The target is the small ribosomal subunit protein bS6 from Eubacteriales, possibly just one domain of it. The binding site is a face of beta strands and the neighbouring loops, and the binder is a nanobody, numbered sequentially rather than by an antibody scheme. All structures and binding outcomes here are computed predictions, so they are plausible guesses, not measured results.

Target sequence: MNKYELVYVLSTTQGDEAVAAASEKVQALVASKGTVTNVEEWGRRKLAYEIRDEKEGFYVVVNFEAAADAPYEIDRILKINEDVLRYLLIRKDN

Starting nanobody: EVQLVESGGGVVQPGGSLRLSCVASRISFILGPVAWYRQTPGNQRDWLATISYSGFTNYADSVKGRFTVSRDNAKNTVYLQMNSLRPEDTALYYCRDEFFDYWGQGTLVTVSS

Folding the sequences together gives this model.
């Protein structure tokens, strides 16, 4: 089991309920591949630069534990998720 | 606009120590990983260390044991503690926001022999 940290930024253009649903789906994906140990919702923030013509995003940080192959599937699914503007997945080095 | 600002560089004797700071000026919080790099004239920037939001750290072999990266999320600041400095550590040191790919302006470290 490895420790991971996922930072993701959601599009906010469809309103608060859509953001909450999108975040729930990402967290469910992570939970399907491992054990979520912490979730920090930082909320709506200005982006450092525009992504897909959006100047704002909804930031979430998720810490989780999973087998070494979990990041591949999470990365594959998040890559095609239209609600996710940006994400980065980091493995804790031992 | 987003700006990262390094500080803490200077001139130090071999064996000495310096602590560099990296602060984001226009984002209320650095939420992603931050890395430190260094560059000597005529060369590419070399990666040194990375720290995630939650404090996961990675180091290049060349600095492991001598350099320590840390962060204070309340102050929106990332630090690089450099110990046992050598003349070959002389370089321009940059921090980089790895989530948005922004660089700071750099801070010069000179280790005089």
């Amino acid at each position: 089991m490895n420790k991971y940290e996922l930072v993701y930024v959601l599009s906010t253009t469809q309103g608060d309920e859509a953001v909450a649903a999108a975040s729930e789906k990402v967290q469910a994906l992570v939970a399907s591949k491992g054990t979520v140990t912490n979730v920090e919702e930082w909320g709506r923030r200005k982006l450092a630069y525009e992504i897909r013509d959006e100047k704002e995003g909804f930031y979430v940080v998720v810490n989780f534990e999973a087998a070494a192959d979990a990041p591949y599937e999470i990365d594959r699914i998040l890559k095609i998720n239209e609600d996710v503007l940006r994400y980065l997945l980091i493995r804790k080095d031992n | 606009e987003v700006q990262l600002v390094e500080s803490g560089g200077g001139v130090v004797q071999p064996g000495g120590s310096l602590r560099l700071s990296c602060v984001a000026s226009r984002i209320s919080f650095i939420l992603g990983p931050v890395a430190w790099y260094r560059q000597t004239p005529g060369n590419q920037r070399d990666w040194l260390a990375t720290i995630s939001y939650s404090g996961f750290t990675n180091y290049a072999d060349s600095v492991k044991g001598r350099f320590t990266v840390s962060r204070d999320n309340a102050k929106n600041t990332v630090y690089l503690q450099m110990n046992s400095l050598r003349p070959e550590d002389t370089a321009l040191y940059y921090c980089r926001d790895e989530f948005f790919d922004y660089w700071g302006q750099g801070t010069l470290v000179t280790v005089s022999s």

Each step edits the incumbent, meaning the best design so far, and is compared with it.

## Step 1: position 33

The edit is P to V at position 33 in CDR1, where proline rests on target L88 and I90. The variant ranks worse and is dropped. The model cannot place it confidently, so there are no contacts to explain why.

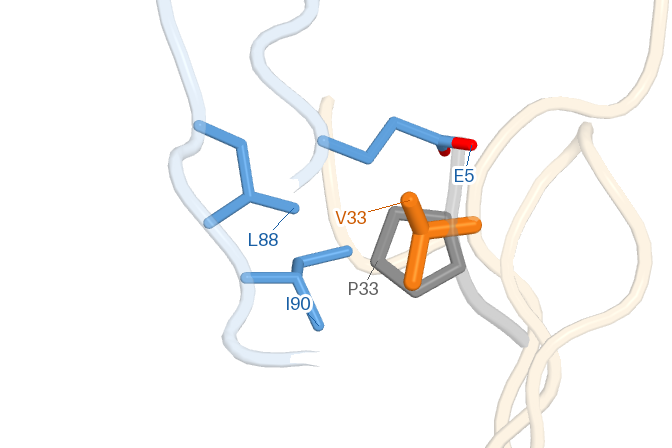
P to V at position 33 near target E5, L88 and I90, with the old side chain gray, the new one orange and target residues blue. Throughout, dashed lines are the polar contacts of just the one model drawn; the description keeps to bonds found in a majority of the models.

## Step 2: position 102

The edit is Y to I at position 102 in CDR3. Tyrosine lies against target A48 and Y49 and hydrogen bonds to the A48 backbone. Predicted binding is greatly improved, making this the incumbent.

Isoleucine keeps only the Y49 contact. In CDR2, binder S54 trades a hydrogen bond to target N63 for one to K92, and S52 loses its bond to target E5. A smaller side chain may let the nanobody settle better, though the contacts do not clearly explain the gain.

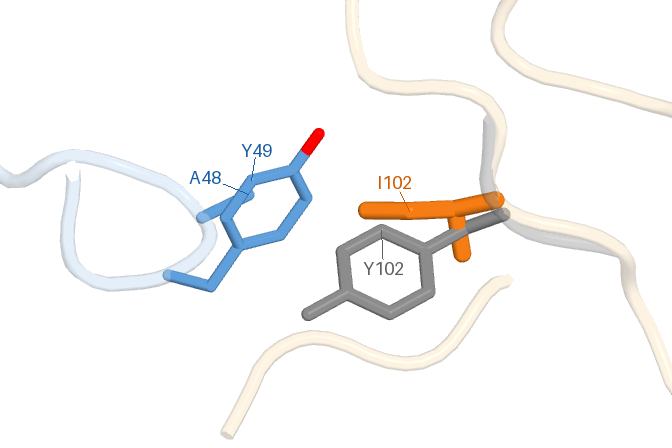
Y to I at position 102, beside target A48 and Y49.

## Step 3: position 53

Next comes Y to K at position 53 in CDR2. Tyrosine packs against target E40, W42 and V61, hydrogen bonds to E40 and W42, and makes a backbone hydrogen bond with E5. The modelled interaction gets much weaker, and the edit is discarded. No reliable pose emerges. Despite the nearby acids, lysine probably cannot replace a broad ring on this partly hydrophobic patch.

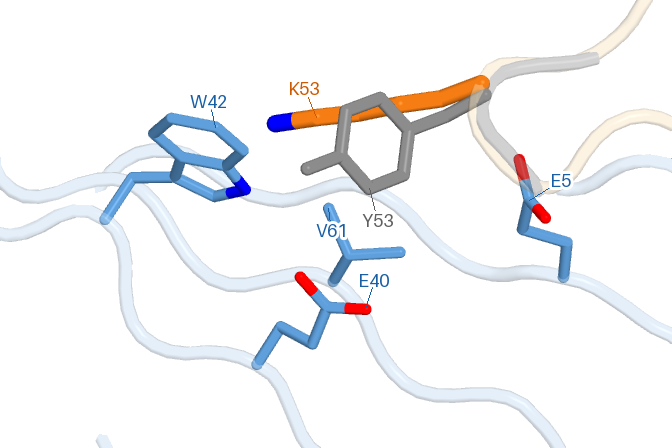
Y to K at position 53, overlaid on the earlier pose with target E5, E40, W42 and V61.

## Step 4: position 56

This edit is F to K at position 56 in CDR2, whose ring leans on target K92 and D93. The variant ranks far worse, so phenylalanine stays. Its placement is uncertain, but it plausibly suffers from losing the ring and putting a positive charge near target K92.

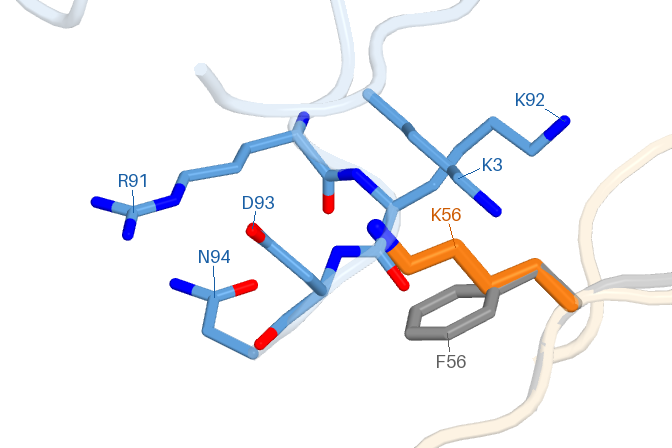
F to K at position 56, overlaid on the earlier pose with target K3, K92 and D93.

## Step 5: positions 52 and 56

The edits are S to D at position 52, which only grazes target E5, and F to V at position 56, which contacts target K92 and D93. The pair is predicted to diminish binding sharply and is rejected. There is no dependable pose. Aspartate could repel E5 and valine covers less surface than phenylalanine, but their effects cannot be separated.

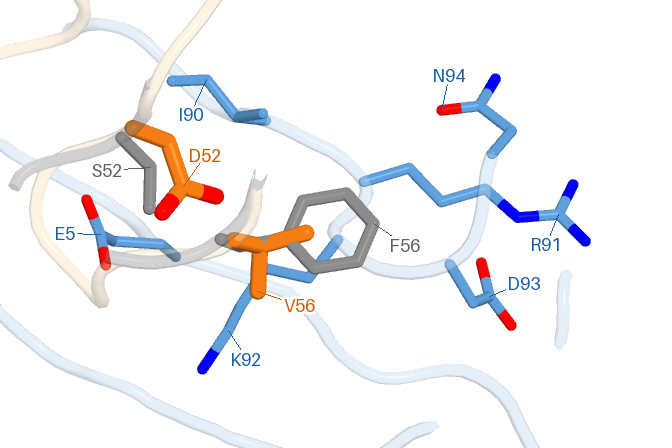
S to D at position 52 and F to V at position 56, overlaid on the earlier pose with target E5, K92 and D93.

## Step 6: positions 99 and 100

CDR3 receives F to I at position 99 and F to V at position 100. Binder F99 covers target V7, V9, R86, Y87 and L88, with a backbone hydrogen bond to R86. Binder F100 covers target L47, A48, Y49 and Y59, with a backbone hydrogen bond to Y49. Predicted binding is about unchanged, and the incumbent stands.

Isoleucine keeps the packing but not the bond, while valine keeps only the bond. The pose shifts, bringing binder I30 onto target W42 and P33 onto target V7, which may offset the losses.

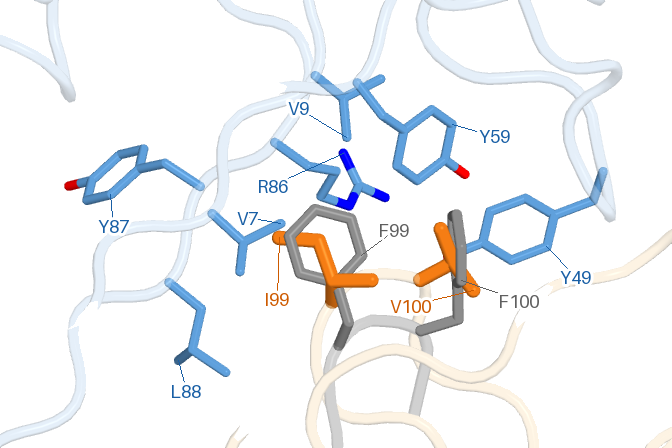
F to I at position 99 and F to V at position 100, among target V7, Y49, Y59, R86 and L88.

## Step 7: positions 33 and 55

Here the edits are P to V at position 33, which sits on target L88 and I90, and G to Q at position 55, which has no lasting target contact. The design is expected to be a stronger binder, and both edits carry forward.

Valine holds the same hydrophobic pair, and glutamine makes no consistent contact. CDR1 rearranges: binder I30 gains target W42 and R45, F29 moves from target R45 to A48, and L31 leaves target Y59. Since valine ranked worse in step 1, its effect may depend on the changes at 55 or 102, and neither new edit can take sole credit.

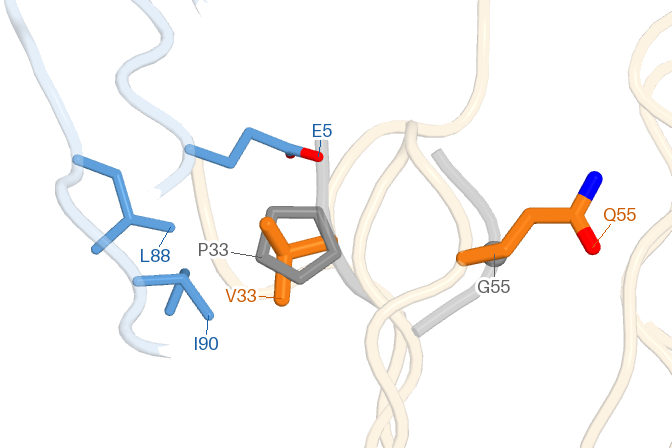
P to V at position 33 and G to Q at position 55, with target E5, L88 and I90.

## Step 8: position 98

The edit is E to D at position 98 in CDR3, which just brushes target L88. The ranking hardly moves, so glutamate remains. Aspartate is equally marginal, suggesting that the acid's length matters little here.

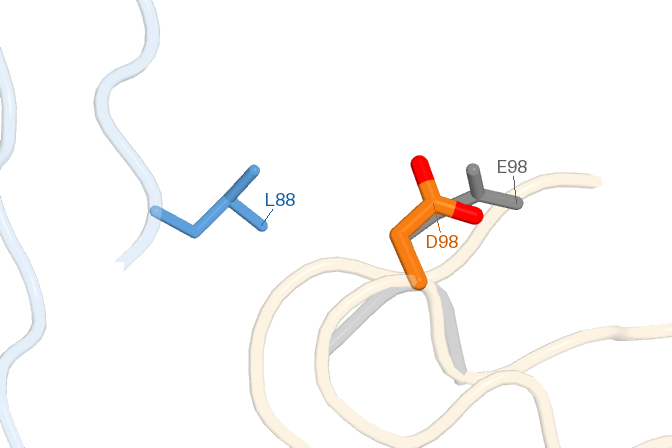
E to D at position 98, near target L88.

## Step 9: positions 53 and 99

This step combines Y to V at position 53, which contacts target E5, E40, W42 and V61, with F to K at position 99, which spans target V7, V9 and R86 to L88. Predicted binding is heavily reduced, and neither is kept. The model finds no convincing pose. Valine may be too short, and lysine likely suits neither the hydrophobic strand surface nor target R86.

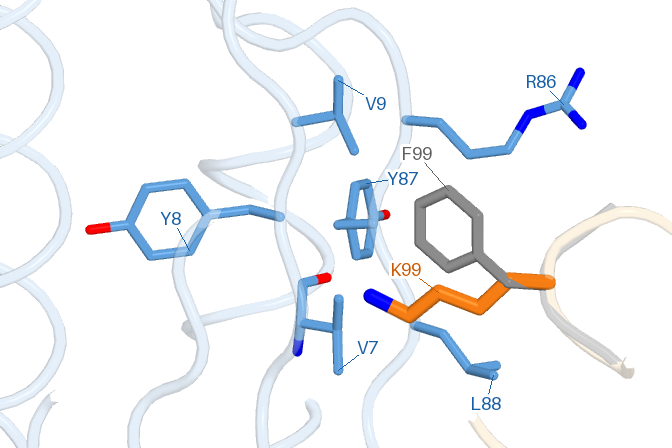
F to K at position 99, overlaid on the earlier pose with target V7, V9, R86 and L88.

## Step 10: positions 54 and 56

The edits are S to T at position 54, which hydrogen bonds to target E5 and N63, and F to K at position 56, which now rests on target K3, Y4, E5 and K92. The variant ranks far worse and is set aside. Its pose is unresolved. Lysine alone had a similar effect in step 4, so this says little about threonine.

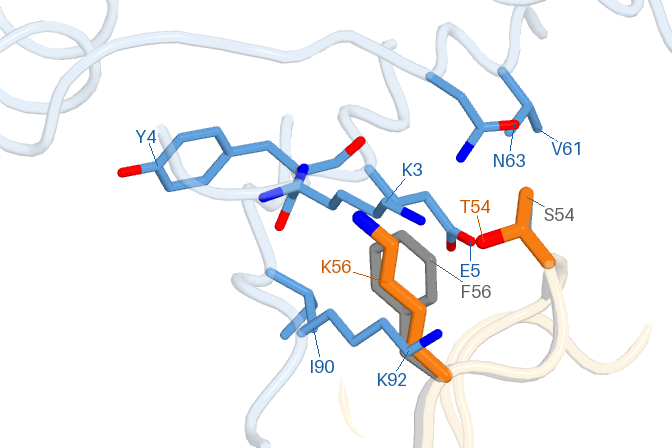
S to T at position 54 and F to K at position 56, overlaid on the earlier pose with target K3, E5, N63 and K92.

## Step 11: position 99

Now F to I at position 99 comes alone, replacing the ring over target V7, V9 and R86 to L88. The modelled interaction gets weaker, and the incumbent holds. Isoleucine retains V7, R86 and L88 but loses V9, Y87 and the backbone bond to R86. Branching close to the backbone may fit awkwardly here, although step 6 tolerated it in another context.

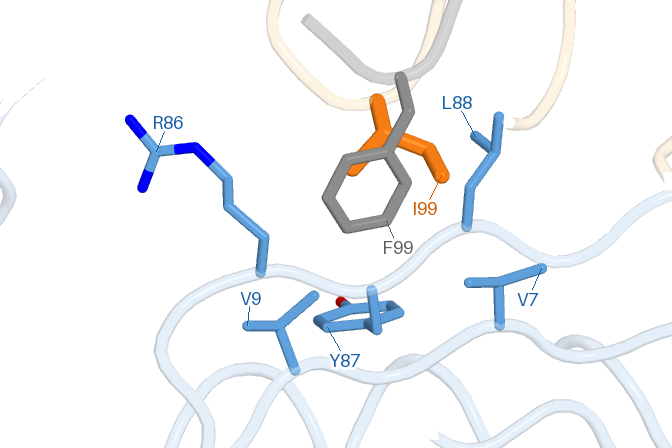
F to I at position 99, against target V7, V9, R86, Y87 and L88.

## Step 12: positions 53 and 54

The edits are Y to E at position 53, which packs on target E40, W42 and V61, and S to Y at position 54, which bonds to target E5 and N63. A much weaker binder is expected, so both are dropped. No pose is trustworthy. Glutamate may be repelled by target E5 and E40, and tyrosine may crowd serine's small space.

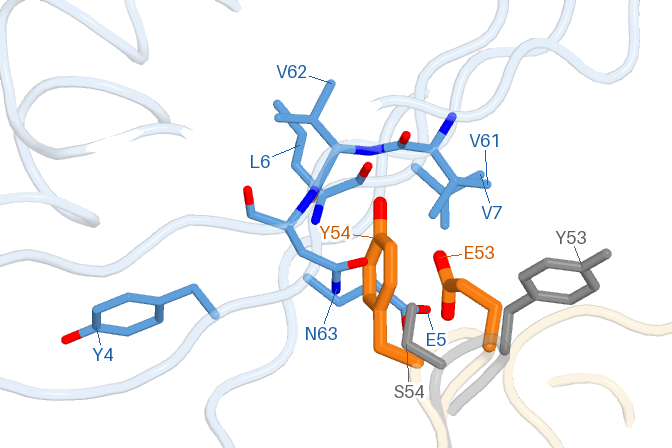
Y to E at position 53 and S to Y at position 54, overlaid on the earlier pose with target E5, V61 and N63.

## Step 13: positions 53 and 100

Y to R at position 53, on target E40, W42 and V61, is paired with F to Y at position 100, on target L47, A48, Y49 and Y59. The combination ranks far worse and goes no further.

Arginine keeps W42 and the backbone bond to target E5, but loses E40 and V61. Tyrosine gives up L47 and adds a hydrogen bond to Y59. Step 3 makes position 53 the likelier cause, though neither edit is isolated.

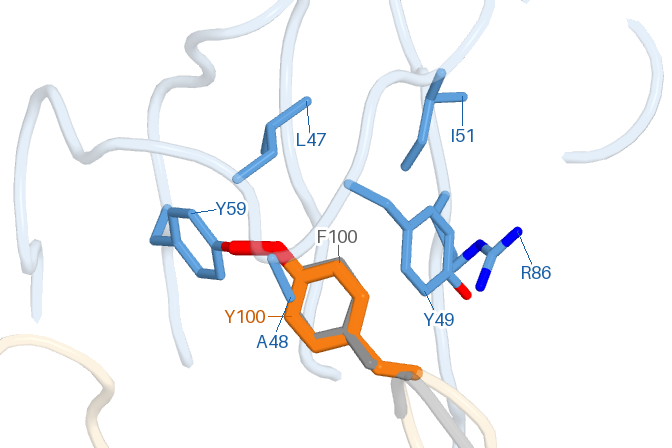
F to Y at position 100, among target L47, A48, Y49 and Y59.

## Step 14: position 30

The edit is I to R at position 30 in CDR1, where isoleucine packs against target W42 and R45. Predicted binding is reduced, and isoleucine stays. Arginine loses that packing and lands close to R45, so repulsion between like charges is a likely cost.

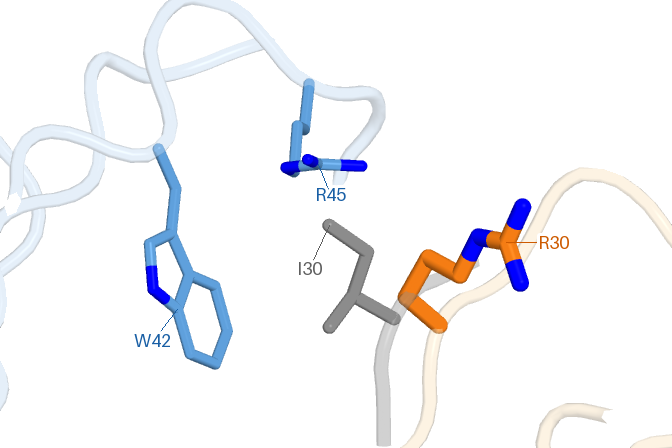
I to R at position 30, beside target W42 and R45.

## Step 15: position 32

This edit is G to K at position 32 in CDR1, which scarcely reaches target W42. The modelled interaction is about as strong as before, and the edit is not adopted. Lysine forms a salt bridge with target E5 and lies along L88 and I90, but in a different pose, which may trade one fit for another.

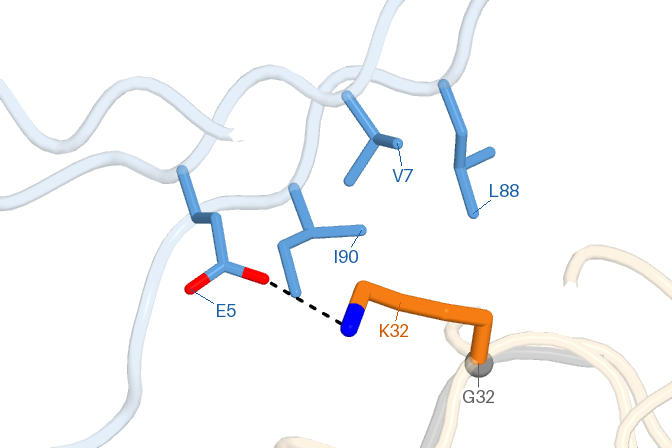
G to K at position 32, with the old binder overlaid on the new pose near target E5, V7, L88 and I90.

## Step 16: position 100

The edit is F to L at position 100, replacing the ring among target L47, A48, Y49 and Y59. It is predicted to diminish binding greatly and is rejected. The variant cannot be placed with confidence. The target tyrosines probably favor an aromatic partner in this pose, since the valine tolerated in step 6 came with a second edit and a shift.

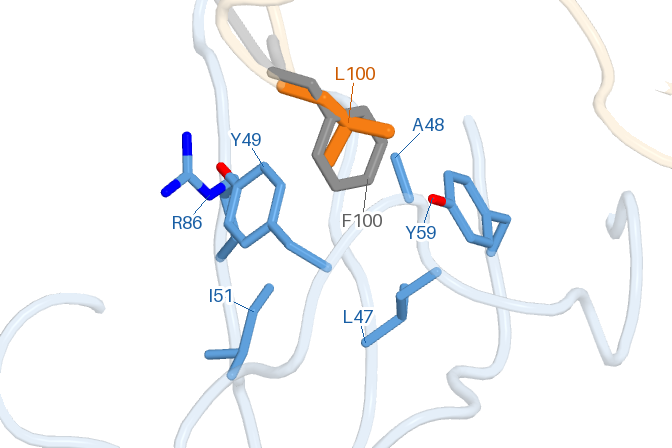
F to L at position 100, among target L47, A48, Y49 and Y59.

## Step 17: position 29

Next is F to W at position 29 in CDR1, which touches target A48. The design ranks worse, leaving the incumbent in place. Tryptophan keeps A48 and adds target L47, so the contacts do not account for the decline.

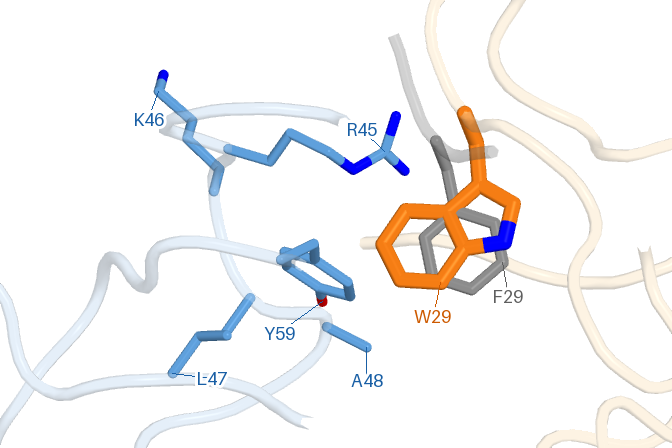
F to W at position 29, near target L47 and A48.

## Step 18: position 99

The edit is F to L at position 99, where the ring covers target V7, V9 and R86 to L88 and the backbone bonds to R86. It is predicted to boost binding greatly and becomes the incumbent.

Leucine loses V9 and the bond but, unlike isoleucine in step 11, keeps Y87. Binder V2 gains a backbone-to-backbone hydrogen bond with target A48, F29 reaches target L47, and Y53 reaches target V7 while losing its bond to E40. Leucine, smaller than phenylalanine and branching farther out than isoleucine, may let the whole face seat more closely.

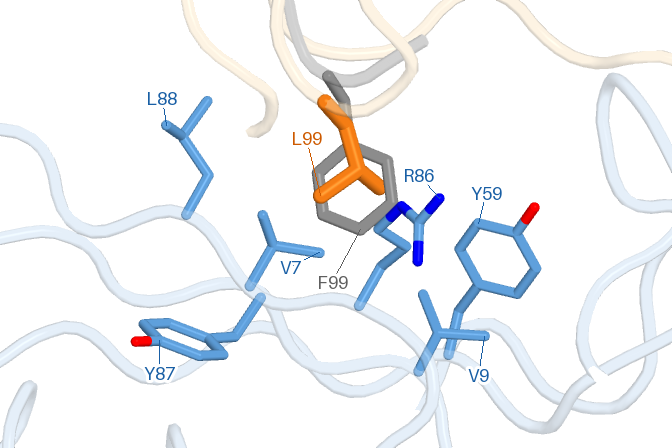
F to L at position 99, against target V7, V9, R86, Y87 and L88.

## What the target wants

The best design carries P to V at position 33, G to Q at position 55, F to L at position 99 and Y to I at position 102. It ranks far better than the start, with a confidently predicted interface.

Final nanobody: EVQLVESGGGVVQPGGSLRLSCVASRISFILGVVAWYRQTPGNQRDWLATISYSQFTNYADSVKGRFTVSRDNAKNTVYLQMNSLRPEDTALYYCRDELFDIWGQGTLVTVSS

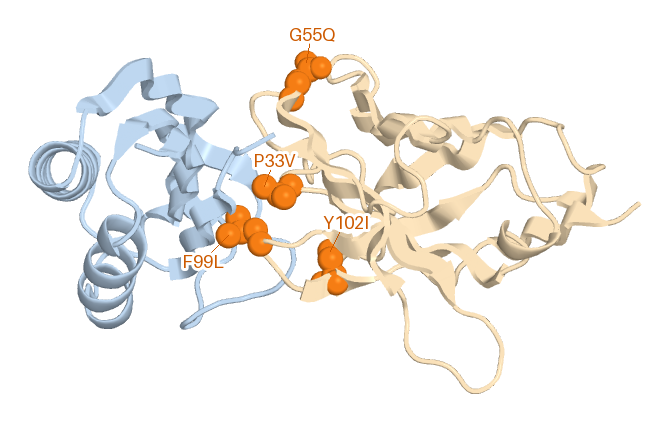
The final complex, with the target pale blue, the binder pale orange and the changed side chains as orange spheres.

The predictions favor well-fitted aliphatic side chains on the binder: leucine at 99 over target V7 and R86 to L88, isoleucine at 102 on target Y49, and isoleucine at 30 on target W42 and R45. Valine at 33, on target L88 and I90, is favored only alongside the other edits.

They favor aromatic rings at three binder positions: tyrosine at 53 on target V7, W42 and V61, phenylalanine at 56 on target K92, and phenylalanine at 100 between target Y49 and Y59. Serines at 52 and 54 hydrogen bond to target E5, though neither is tested alone.

The predictions argue against charged replacements at binder positions 30, 53 and 56, tryptophan at 29, and isoleucine alone at 99 or leucine at 100. In these models, shape seems to matter more than an extra salt bridge or hydrogen bond.